The target, SsrA-binding protein from Myxococcota: MAKKRVDKGVPGMELLVCRNPKAAQRYDIEERLEAGMVLYGTEVKSLRARRANLEGAYCRIDDDELFLYGMHIAPYEQAGHAGHDPQRRRKLLVHKREIERLRGRLTTRGYALVPLQAYFKNGVAKVQLGLGRGKKKGDERETIRRQEDLKEARAAMERRKG

The starting design, a 92-residue minibinder: QNATLNELFNQVEEEFEEEVEEEGKDLDEETLEKLMDLATDMAMAIVQEYVEEMEEKGEEDFLNLDKFQAFLAQIAEERNLTFETFLEEVRQ

This is the structural model for those sequences.
């Protein structure tokens, strides 16, 4: 317990965990903000080993809290049966003013809040978020293809439930 | 009364921001902004440490304000020391 506080309180080198380059390819990122990630101890250990993936991840505001969905954090092998669910949603920490601001921006159609990269800074697990719009908003072919992909994903989910 | 994790974080963040304003009133705007960013990181680290401690104890109701305040009291001296270290790093 006390050892963790010393480790978190001593600035270490920044450690890049993973990037999400497809987010920058799909969205015109208008602004970036930094959020803390609230993690289980086993998840922190997996992140320090760079065993995580942000592809397909996204953020939503639910019940006045900011959540990160779709981030994969690999199980920590030394945890045995006490490990974490690799795909659980995770709470993010942002300044109070950011919650209200982001809520307002995300009600506009076409806006998304997506993680761009995850890293450690000053002992804290962090994620850089990008607020942006799809790059090809006027491209009806791209829109149609995206809707078809969502229909296929929903159909696959229905078969799994069924 | 229970709070969200972000509300717990914001309470700690505001506490550190007040310290930065009091101790940093002689600093230029750019340096003050760096100290505010470090205060945010310190507050995040405290909340993360709290969550890890509650997880290890098997406590599912970690949004309990009394438990959080007890945790803050337990780490008060260590928290102040860590903040001073951040201040020194920014000034360099």
């Amino acid at each position: 317990m006390a050892k963790k506080r010393v480790d978190k309180g001593v600035p270490g080198m920044e450690l890049l965990v993973c990037r999400n380059p497809k987010a920058a390819q799909r969205y015109d990122i208008e602004e970036r903000l930094e959020a803390g990630m609230v993690l289980y101890g086993t998840e922190v250990k997996s992140l320090r080993a760079r065993r995580a993936n942000l592809e397909g991840a996204y953020c939503r505001i639910d019940d006045d809290e900011l959540f990160l969905y779709g981030m994969h954090i690999a199980p920590y092998e030394q945890a045995g049966h006490a490990g974490h669910d690799p795909q659980r949603r995770r709470k993010l920490l942002v300044h109070k003013r950011e919650i209200e601001r982001l809520r307002g921006r995300l009600t506009t159609r076409g806006y998304a809040l997506v993680p761009l990269q995850a890293y450690f800074k000053n002992g804290v697990a962090k994620v850089q978020l990008g607020l942006g719009r799809g790059k090809k908003k006027g491209d009806e072919r791209e829109t149609i293809r995206r809707q078809e992909d969502l229909k296929e994903a929903r159909a696959a989910m229905e078969r799994r439930k069924g | 009364q229970n709070a969200t994790l972000n509300e717990l974080f914001n309470q700690v963040e505001e506490e550190f921001e007040e310290e930065v304003e009091e101790e940093g009133k002689d600093l230029d705007e750019e340096t003050l902004e760096k100290l505010m960013d470090l205060a945010t990181d310190m507050a995040m680290a405290i909340v993360q440490e709290y969550v890890e401690e509650m997880e290890e104890k098997g406590e599912e109701d970690f949004l309990n304000l009394d438990k959080f305040q007890a945790f803050l009291a337990q780490i008060a001296e260590e928290r102040n020391l860590t903040f001073e270290t951040f201040l020194e790093e920014v000034r360099q």

The site was a patch of target strands and loops, with Gly36, Val38, Leu93 and Val124 forming a nonpolar surface. The binder's first helix ran along target Leu93 to Lys96, while its second crossed the strands and reached Tyr40.

All structures here were computed, and each effect on binding was judged from a modelled interface, not measured. Each step made changes to the template, the best binder so far; the partners a binder residue touched always belonged to the target.

## Step 1: Positions 10 and 75

Asparagine 10, which lay against Lys96, and isoleucine 75, which had no lasting partner, both became tyrosine. Predicted affinity was much lower. Tyr10 still reached Lys96, but binder Asn6 lost its hydrogen bond to the Val94 backbone, so a bulky ring may have unseated the first helix.

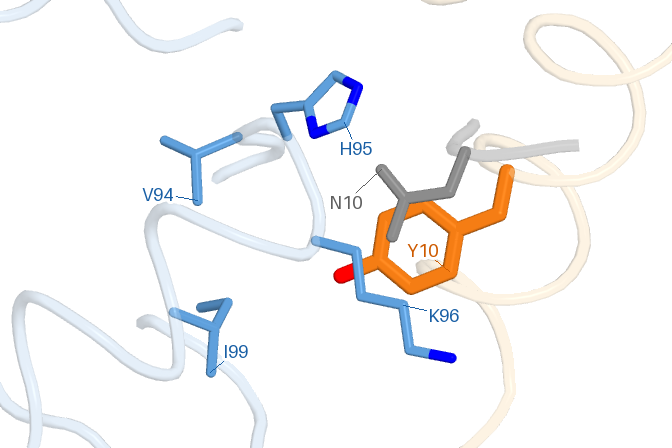
Asparagine 10 to tyrosine near target Val94 and Lys96, with the old side chain gray, the new one orange and target residues blue. Each close-up shows one of several predicted models, with close polar atoms joined by dashes; the text counts only contacts that most of the models share.

## Step 2: Positions 48 and 65

The changes were glutamine 48 to methionine and leucine 65 to lysine. Gln48 had hydrogen-bonded to the Leu39 backbone; Leu65 lay outside the interface. The modelled interface improved, and both changes were kept. The binder shifted, and Met48 settled against Gly36, Met37 and Val124, suggesting that nonpolar packing could compensate for the lost bond.

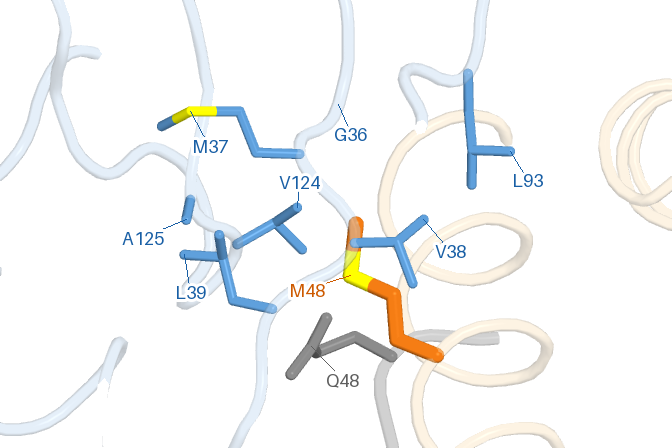
Glutamine 48 to methionine among target Gly36, Met37, Leu39 and Val124.

## Step 3: Positions 9 and 10

Phenylalanine 9, resting on Leu93 and Val94, was changed to histidine, and asparagine 10, now also bonded to the Val94 backbone, to tyrosine. The pair was predicted to be strongly deleterious. The binder could not be placed reliably, perhaps because a polar ring suited the nonpolar patch poorly and tyrosine could not reproduce the amide's bond.

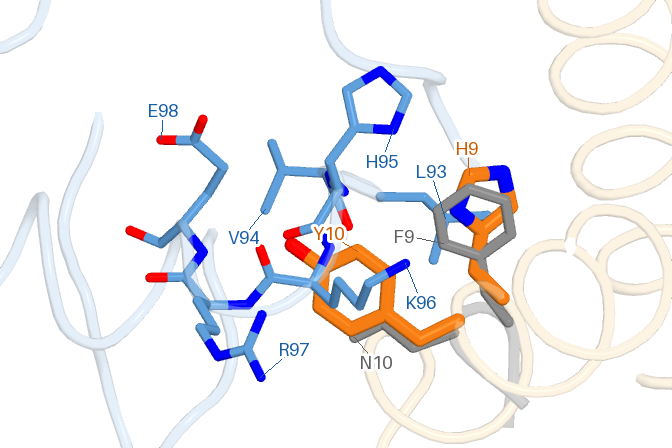
Phenylalanine 9 to histidine and asparagine 10 to tyrosine, overlaid on the earlier pose beside target Leu93 to Glu98.

## Step 4: Positions 5 and 6

This step changed leucine 5 to isoleucine and asparagine 6 to aspartate. Leu5 had touched Val38, Lys91 and Leu93, while Asn6 bonded to the Val94 backbone. Predicted affinity fell sharply, and the binding arrangement became uncertain. Aspartate's side chain lacks a hydrogen-bond donor, a plausible cause, although isoleucine's branching could also have interfered.

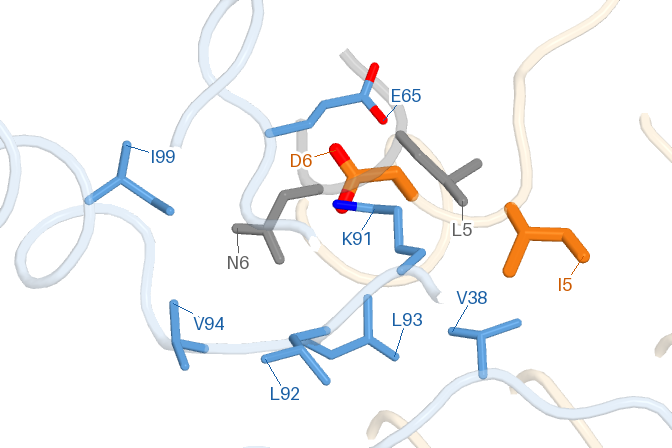
Leucine 5 to isoleucine and asparagine 6 to aspartate near target Val38, Leu93 and Val94.

## Step 5: Positions 41 and 48

Aspartate 41 and methionine 48 were each changed to leucine. Asp41, though near the like-charged Glu34, had bonded to Asn122 and formed a salt bridge with Lys126; Met48 had covered Gly36, Met37 and Val124. The modelled interface deteriorated severely. No dependable placement emerged, possibly because leucine could satisfy neither polar partner of Asp41.

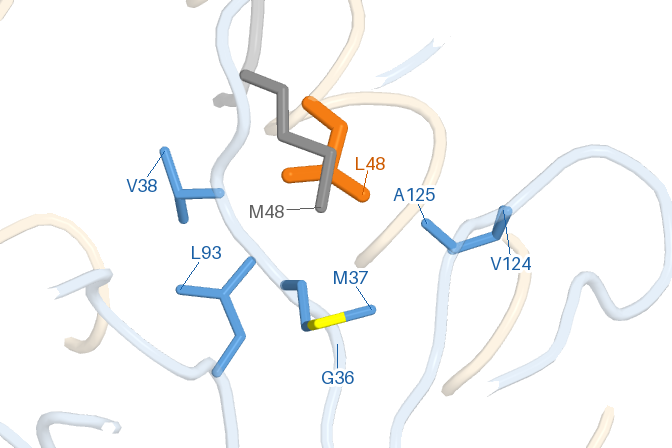
Methionine 48 to leucine beside target Gly36, Met37 and Val124.

## Step 6: Positions 13, 48 and 70

Glutamate 13 went to tyrosine, methionine 48 back to glutamine, and alanine 70 to glutamate. Glu13 had bonded to His95, Met48 had lain on the strands, and Ala70 had no steady partner. The combination was predicted to boost binding and became the template. Tyr13 leaned on His95, now joined by binder Phe9 and Asn10, and Gln48 regained its Leu39 bond. Enclosing the histidine ring may have helped, though no change was tested alone.

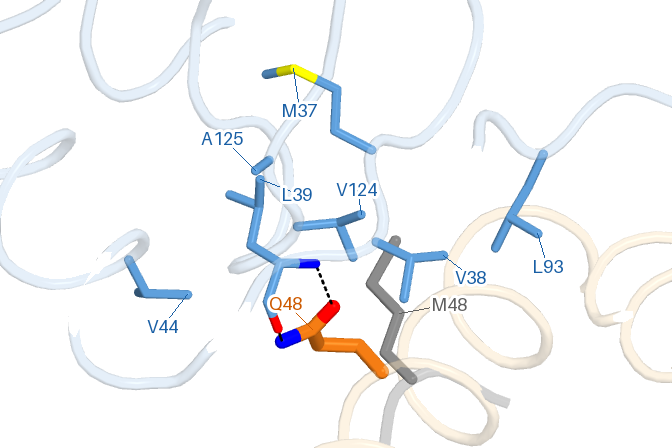
Methionine 48 to glutamine near target Met37, Val38 and Leu39.

## Step 7: Positions 52 and 63

Glutamate 52, which grazed Leu39, Gly41 and Val44, was changed to leucine, and leucine 63, which brushed Lys91, to glycine. Predicted affinity was higher, and both were carried forward. Gly63 had no lasting partner, but Leu52 and binder Phe62 now met Tyr40. Leucine probably suited that aromatic ring, and glycine may have let the binder's loop adjust.

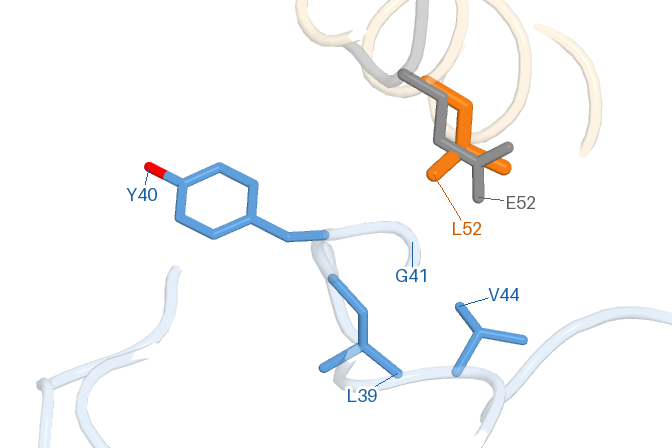
Glutamate 52 to leucine beside target Leu39, Tyr40 and Gly41.

## Step 8: Positions 9, 41 and 48

The changes were phenylalanine 9 to isoleucine, aspartate 41 to leucine and glutamine 48 to valine. Phe9 had spanned Leu93 to His95, Asp41 had engaged Asn122 and Lys126, and Gln48 had bonded to Leu39. The predicted effect was strongly negative. The binder's position was unresolved, plausibly because an aromatic contact and two polar anchors were removed together.

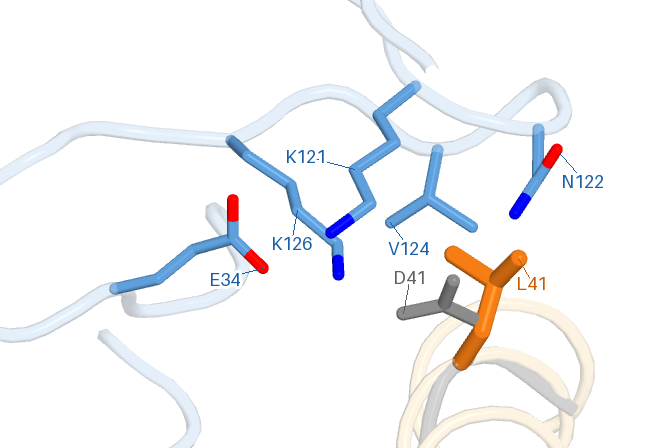
Aspartate 41 to leucine, overlaid on the earlier pose near target Glu34, Asn122 and Lys126.

## Step 9: Positions 10 and 44

Asparagine 10, bonded to the backbones of Val94 and Lys96, became threonine; methionine 44, lying on Ala35, Gly36 and Leu93, became tyrosine. These changes were predicted to diminish binding. Tyr44 left Ala35 and reached Val124 and Lys126, while Thr10 touched Lys96 without either hydrogen bond, a loss that may have outweighed the added packing.

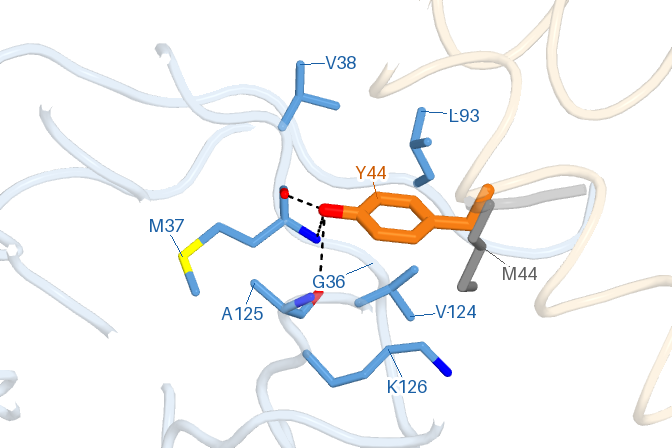
Methionine 44 to tyrosine among target Gly36, Leu93, Val124 and Lys126.

## Step 10: Positions 9 and 13

Two rings that touched His95 were changed, phenylalanine 9 to methionine and tyrosine 13 to threonine. The modelled interface deteriorated. Met9 kept only Leu93 and Val94, Thr13 scarcely reached His95, and binder Thr40 lost its bond to that histidine. A new bond from binder Glu17 to His95 apparently could not replace the aromatic cover.

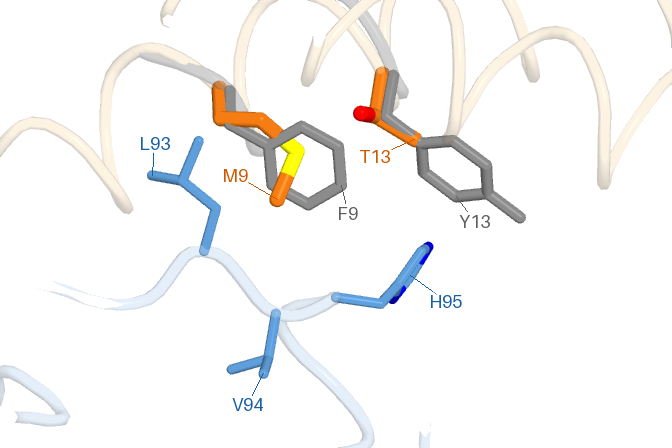
Phenylalanine 9 to methionine and tyrosine 13 to threonine beside target Leu93, Val94 and His95.

## Step 11: Positions 62 and 69

Phenylalanine 62, next to Tyr40, was changed to leucine, and glutamine 69, outside the interface, to methionine. The predicted effect was neutral, and the template stayed. Neither new residue held a contact, suggesting that Phe62's contribution was dispensable.

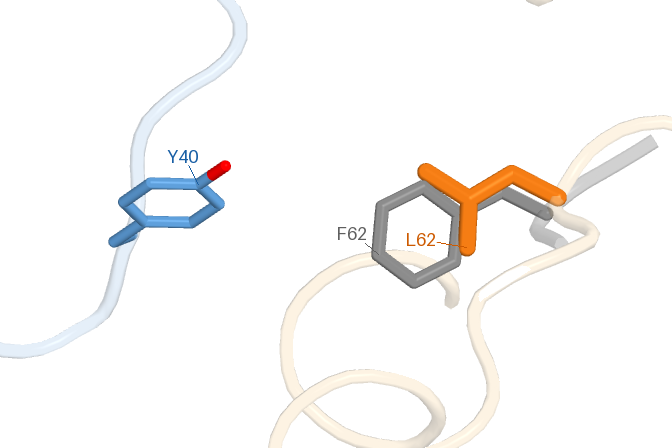
Phenylalanine 62 to leucine near target Tyr40.

## Step 12: Positions 45 and 89

Alanine 45, just within reach of Val124, became methionine, and glutamate 89, without a steady partner, became phenylalanine. Predicted affinity was about the same. Met45 still only skimmed Val124 and Phe89 found no partner, so the extra bulk probably buried little target surface.

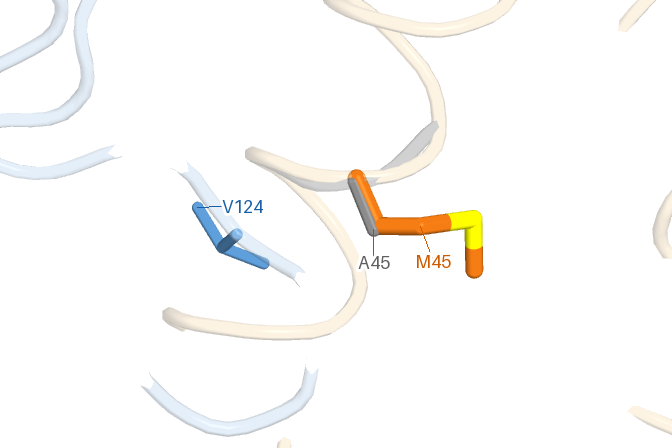
Alanine 45 to methionine near target Val124.

## Step 13: Positions 6 and 44

This step changed asparagine 6 to methionine and methionine 44 to leucine. Both had touched Leu93, with Asn6 also bonded to Val94. Binding was predicted to diminish greatly. Met6 still lay against Leu93 and Val94 but lacked the hydrogen bond, and Leu44 traded Ala35 for Val124. As in step 4, losing the amide was a likely cause, though not isolated.

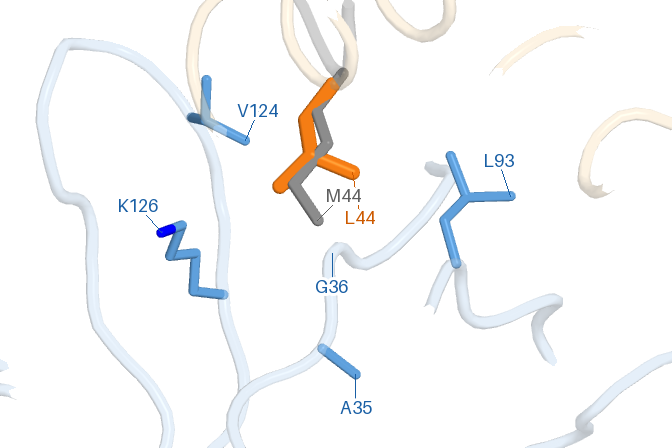
Methionine 44 to leucine among target Ala35, Gly36, Leu93 and Val124.

## Step 14: Positions 13 and 44

Tyrosine 13, on His95, and methionine 44, on Ala35, Gly36 and Leu93, both became histidine. The predicted effect was negative. His44 bonded to Lys126 and the Met37 backbone, and salt bridges formed elsewhere, but His13 hardly met His95, from which binder Phe9 and Thr40 withdrew. The polar gains seemingly did not repay that loss.

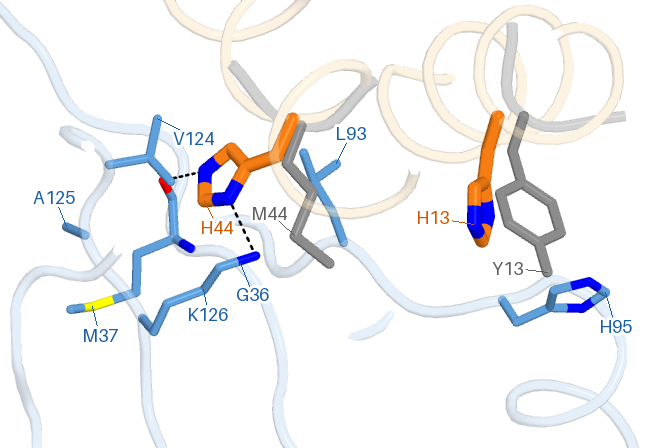
Tyrosine 13 and methionine 44 to histidine, with target Met37, His95 and Lys126.

## Step 15: Positions 10 and 44

Asparagine 10, bonded to Val94 and Lys96, went to aspartate, and methionine 44, over the strands, to phenylalanine. Predicted affinity was lower. Phe44 kept methionine's partners and added Lys126, whereas Asp10 retained the Lys96 bond but lost Val94 and His95, again hinting that an amide donor mattered.

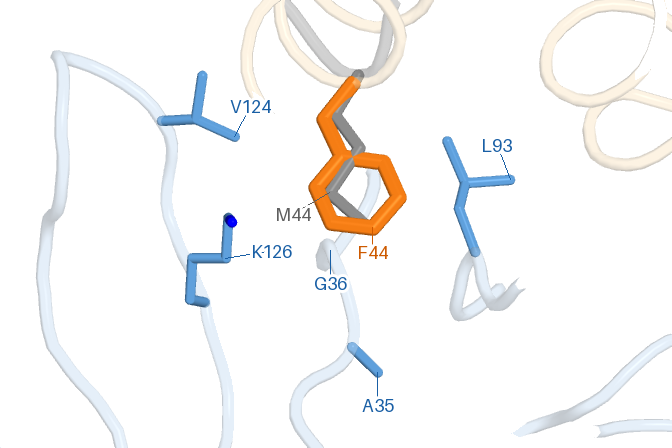
Methionine 44 to phenylalanine among target Ala35, Gly36, Leu93 and Lys126.

## Step 16: Positions 17, 45 and 86

Glutamate 17 was changed to alanine, and alanine 45 and phenylalanine 86 to methionine. Only Ala45 had a partner, touching Val124 lightly. The modelled interface was essentially unchanged. Met45 merely grazed the same residue, and all three positions were probably too peripheral to matter.

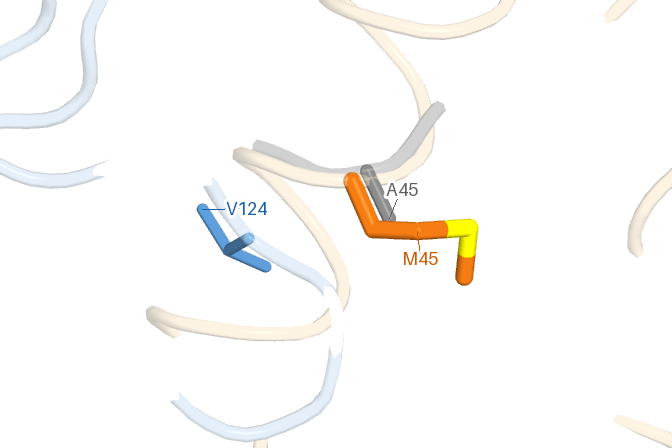
Alanine 45 to methionine beside target Val124.

## Step 17: Positions 52 and 55

The changes were leucine 52 to isoleucine and glutamate 55 to leucine. Both had touched Tyr40, and Glu55 had bonded to the Gly41 backbone. The pair was predicted to be neutral. Ile52 moved onto Gly41, and Leu55 stayed on Tyr40 without the bond, suggesting that this edge accepted several packing arrangements.

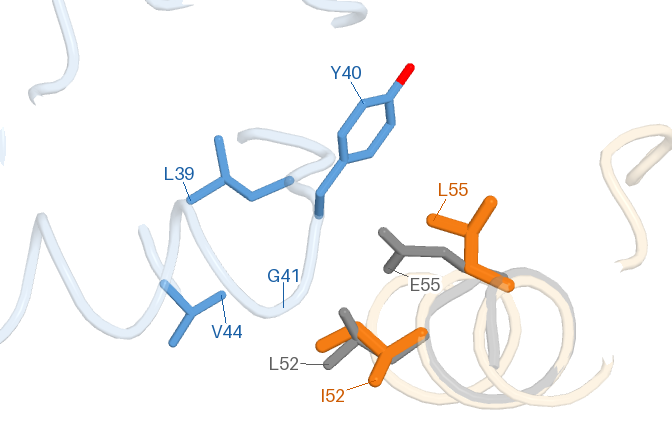
Leucine 52 to isoleucine and glutamate 55 to leucine near target Tyr40 and Gly41, with the old binder overlaid on the new pose.

## Step 18: Positions 62, 88 and 89

Phenylalanine 62 went to leucine, glutamate 88 to alanine and glutamate 89 to phenylalanine. Only Phe62 had a partner, Tyr40. Predicted affinity hardly moved. None of the new residues held a contact, reinforcing the inference that this loop added little.

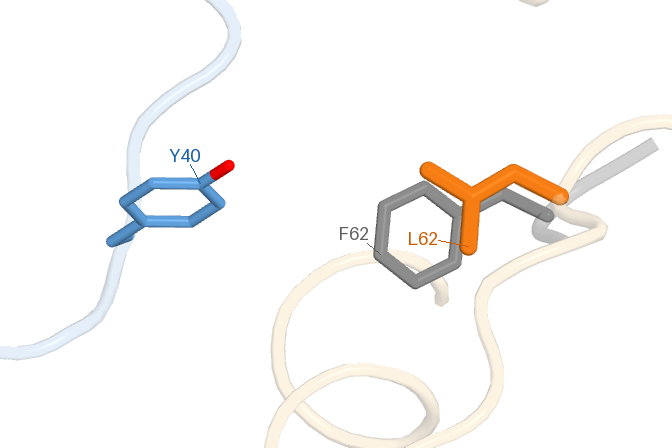
Phenylalanine 62 to leucine beside target Tyr40.

## The resulting design

The template from step 7 was the best overall: QNATLNELFNQVYEEFEEEVEEEGKDLDEETLEKLMDLATDMAMAIVQEYVLEMEEKGEEDFGNKDKFQEFLAQIAEERNLTFETFLEEVRQ

It carried glutamate 13 to tyrosine, glutamate 52 to leucine, leucine 63 to glycine, leucine 65 to lysine and alanine 70 to glutamate. Its interface was modelled with confidence, and its predicted affinity was far higher than at the start.

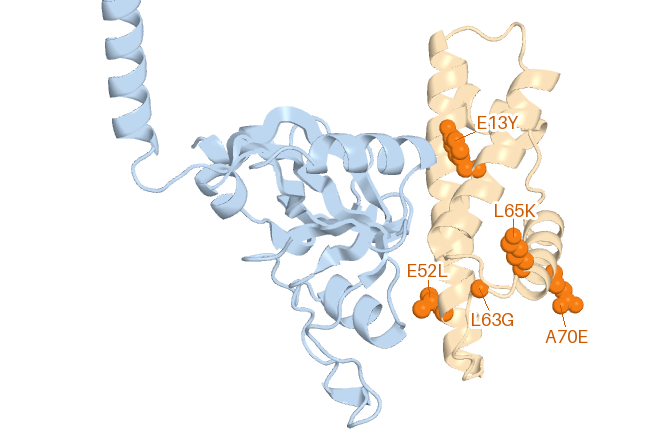
The final complex, with the target pale blue, the binder pale orange and side chains that differ from the start as orange spheres.

Because changes came in groups, individual preferences remained inferences. On the binder's first helix, the predictions favored small amides at 6 and 10 to bond with the target backbone around Val94, and aromatic rings at 9 and 13 to cover Leu93 and His95. On the second, they favored aspartate at 41 facing Asn122 and Lys126, flexible methionine at 44 over Gly36, glutamine or methionine at 48, and an aliphatic residue at 52 near Tyr40. They gave no reward for extra bulk at 45 or 89, and disfavored designs that replaced either asparagine, stripped the charge from 41 or shrank the rings around target His95.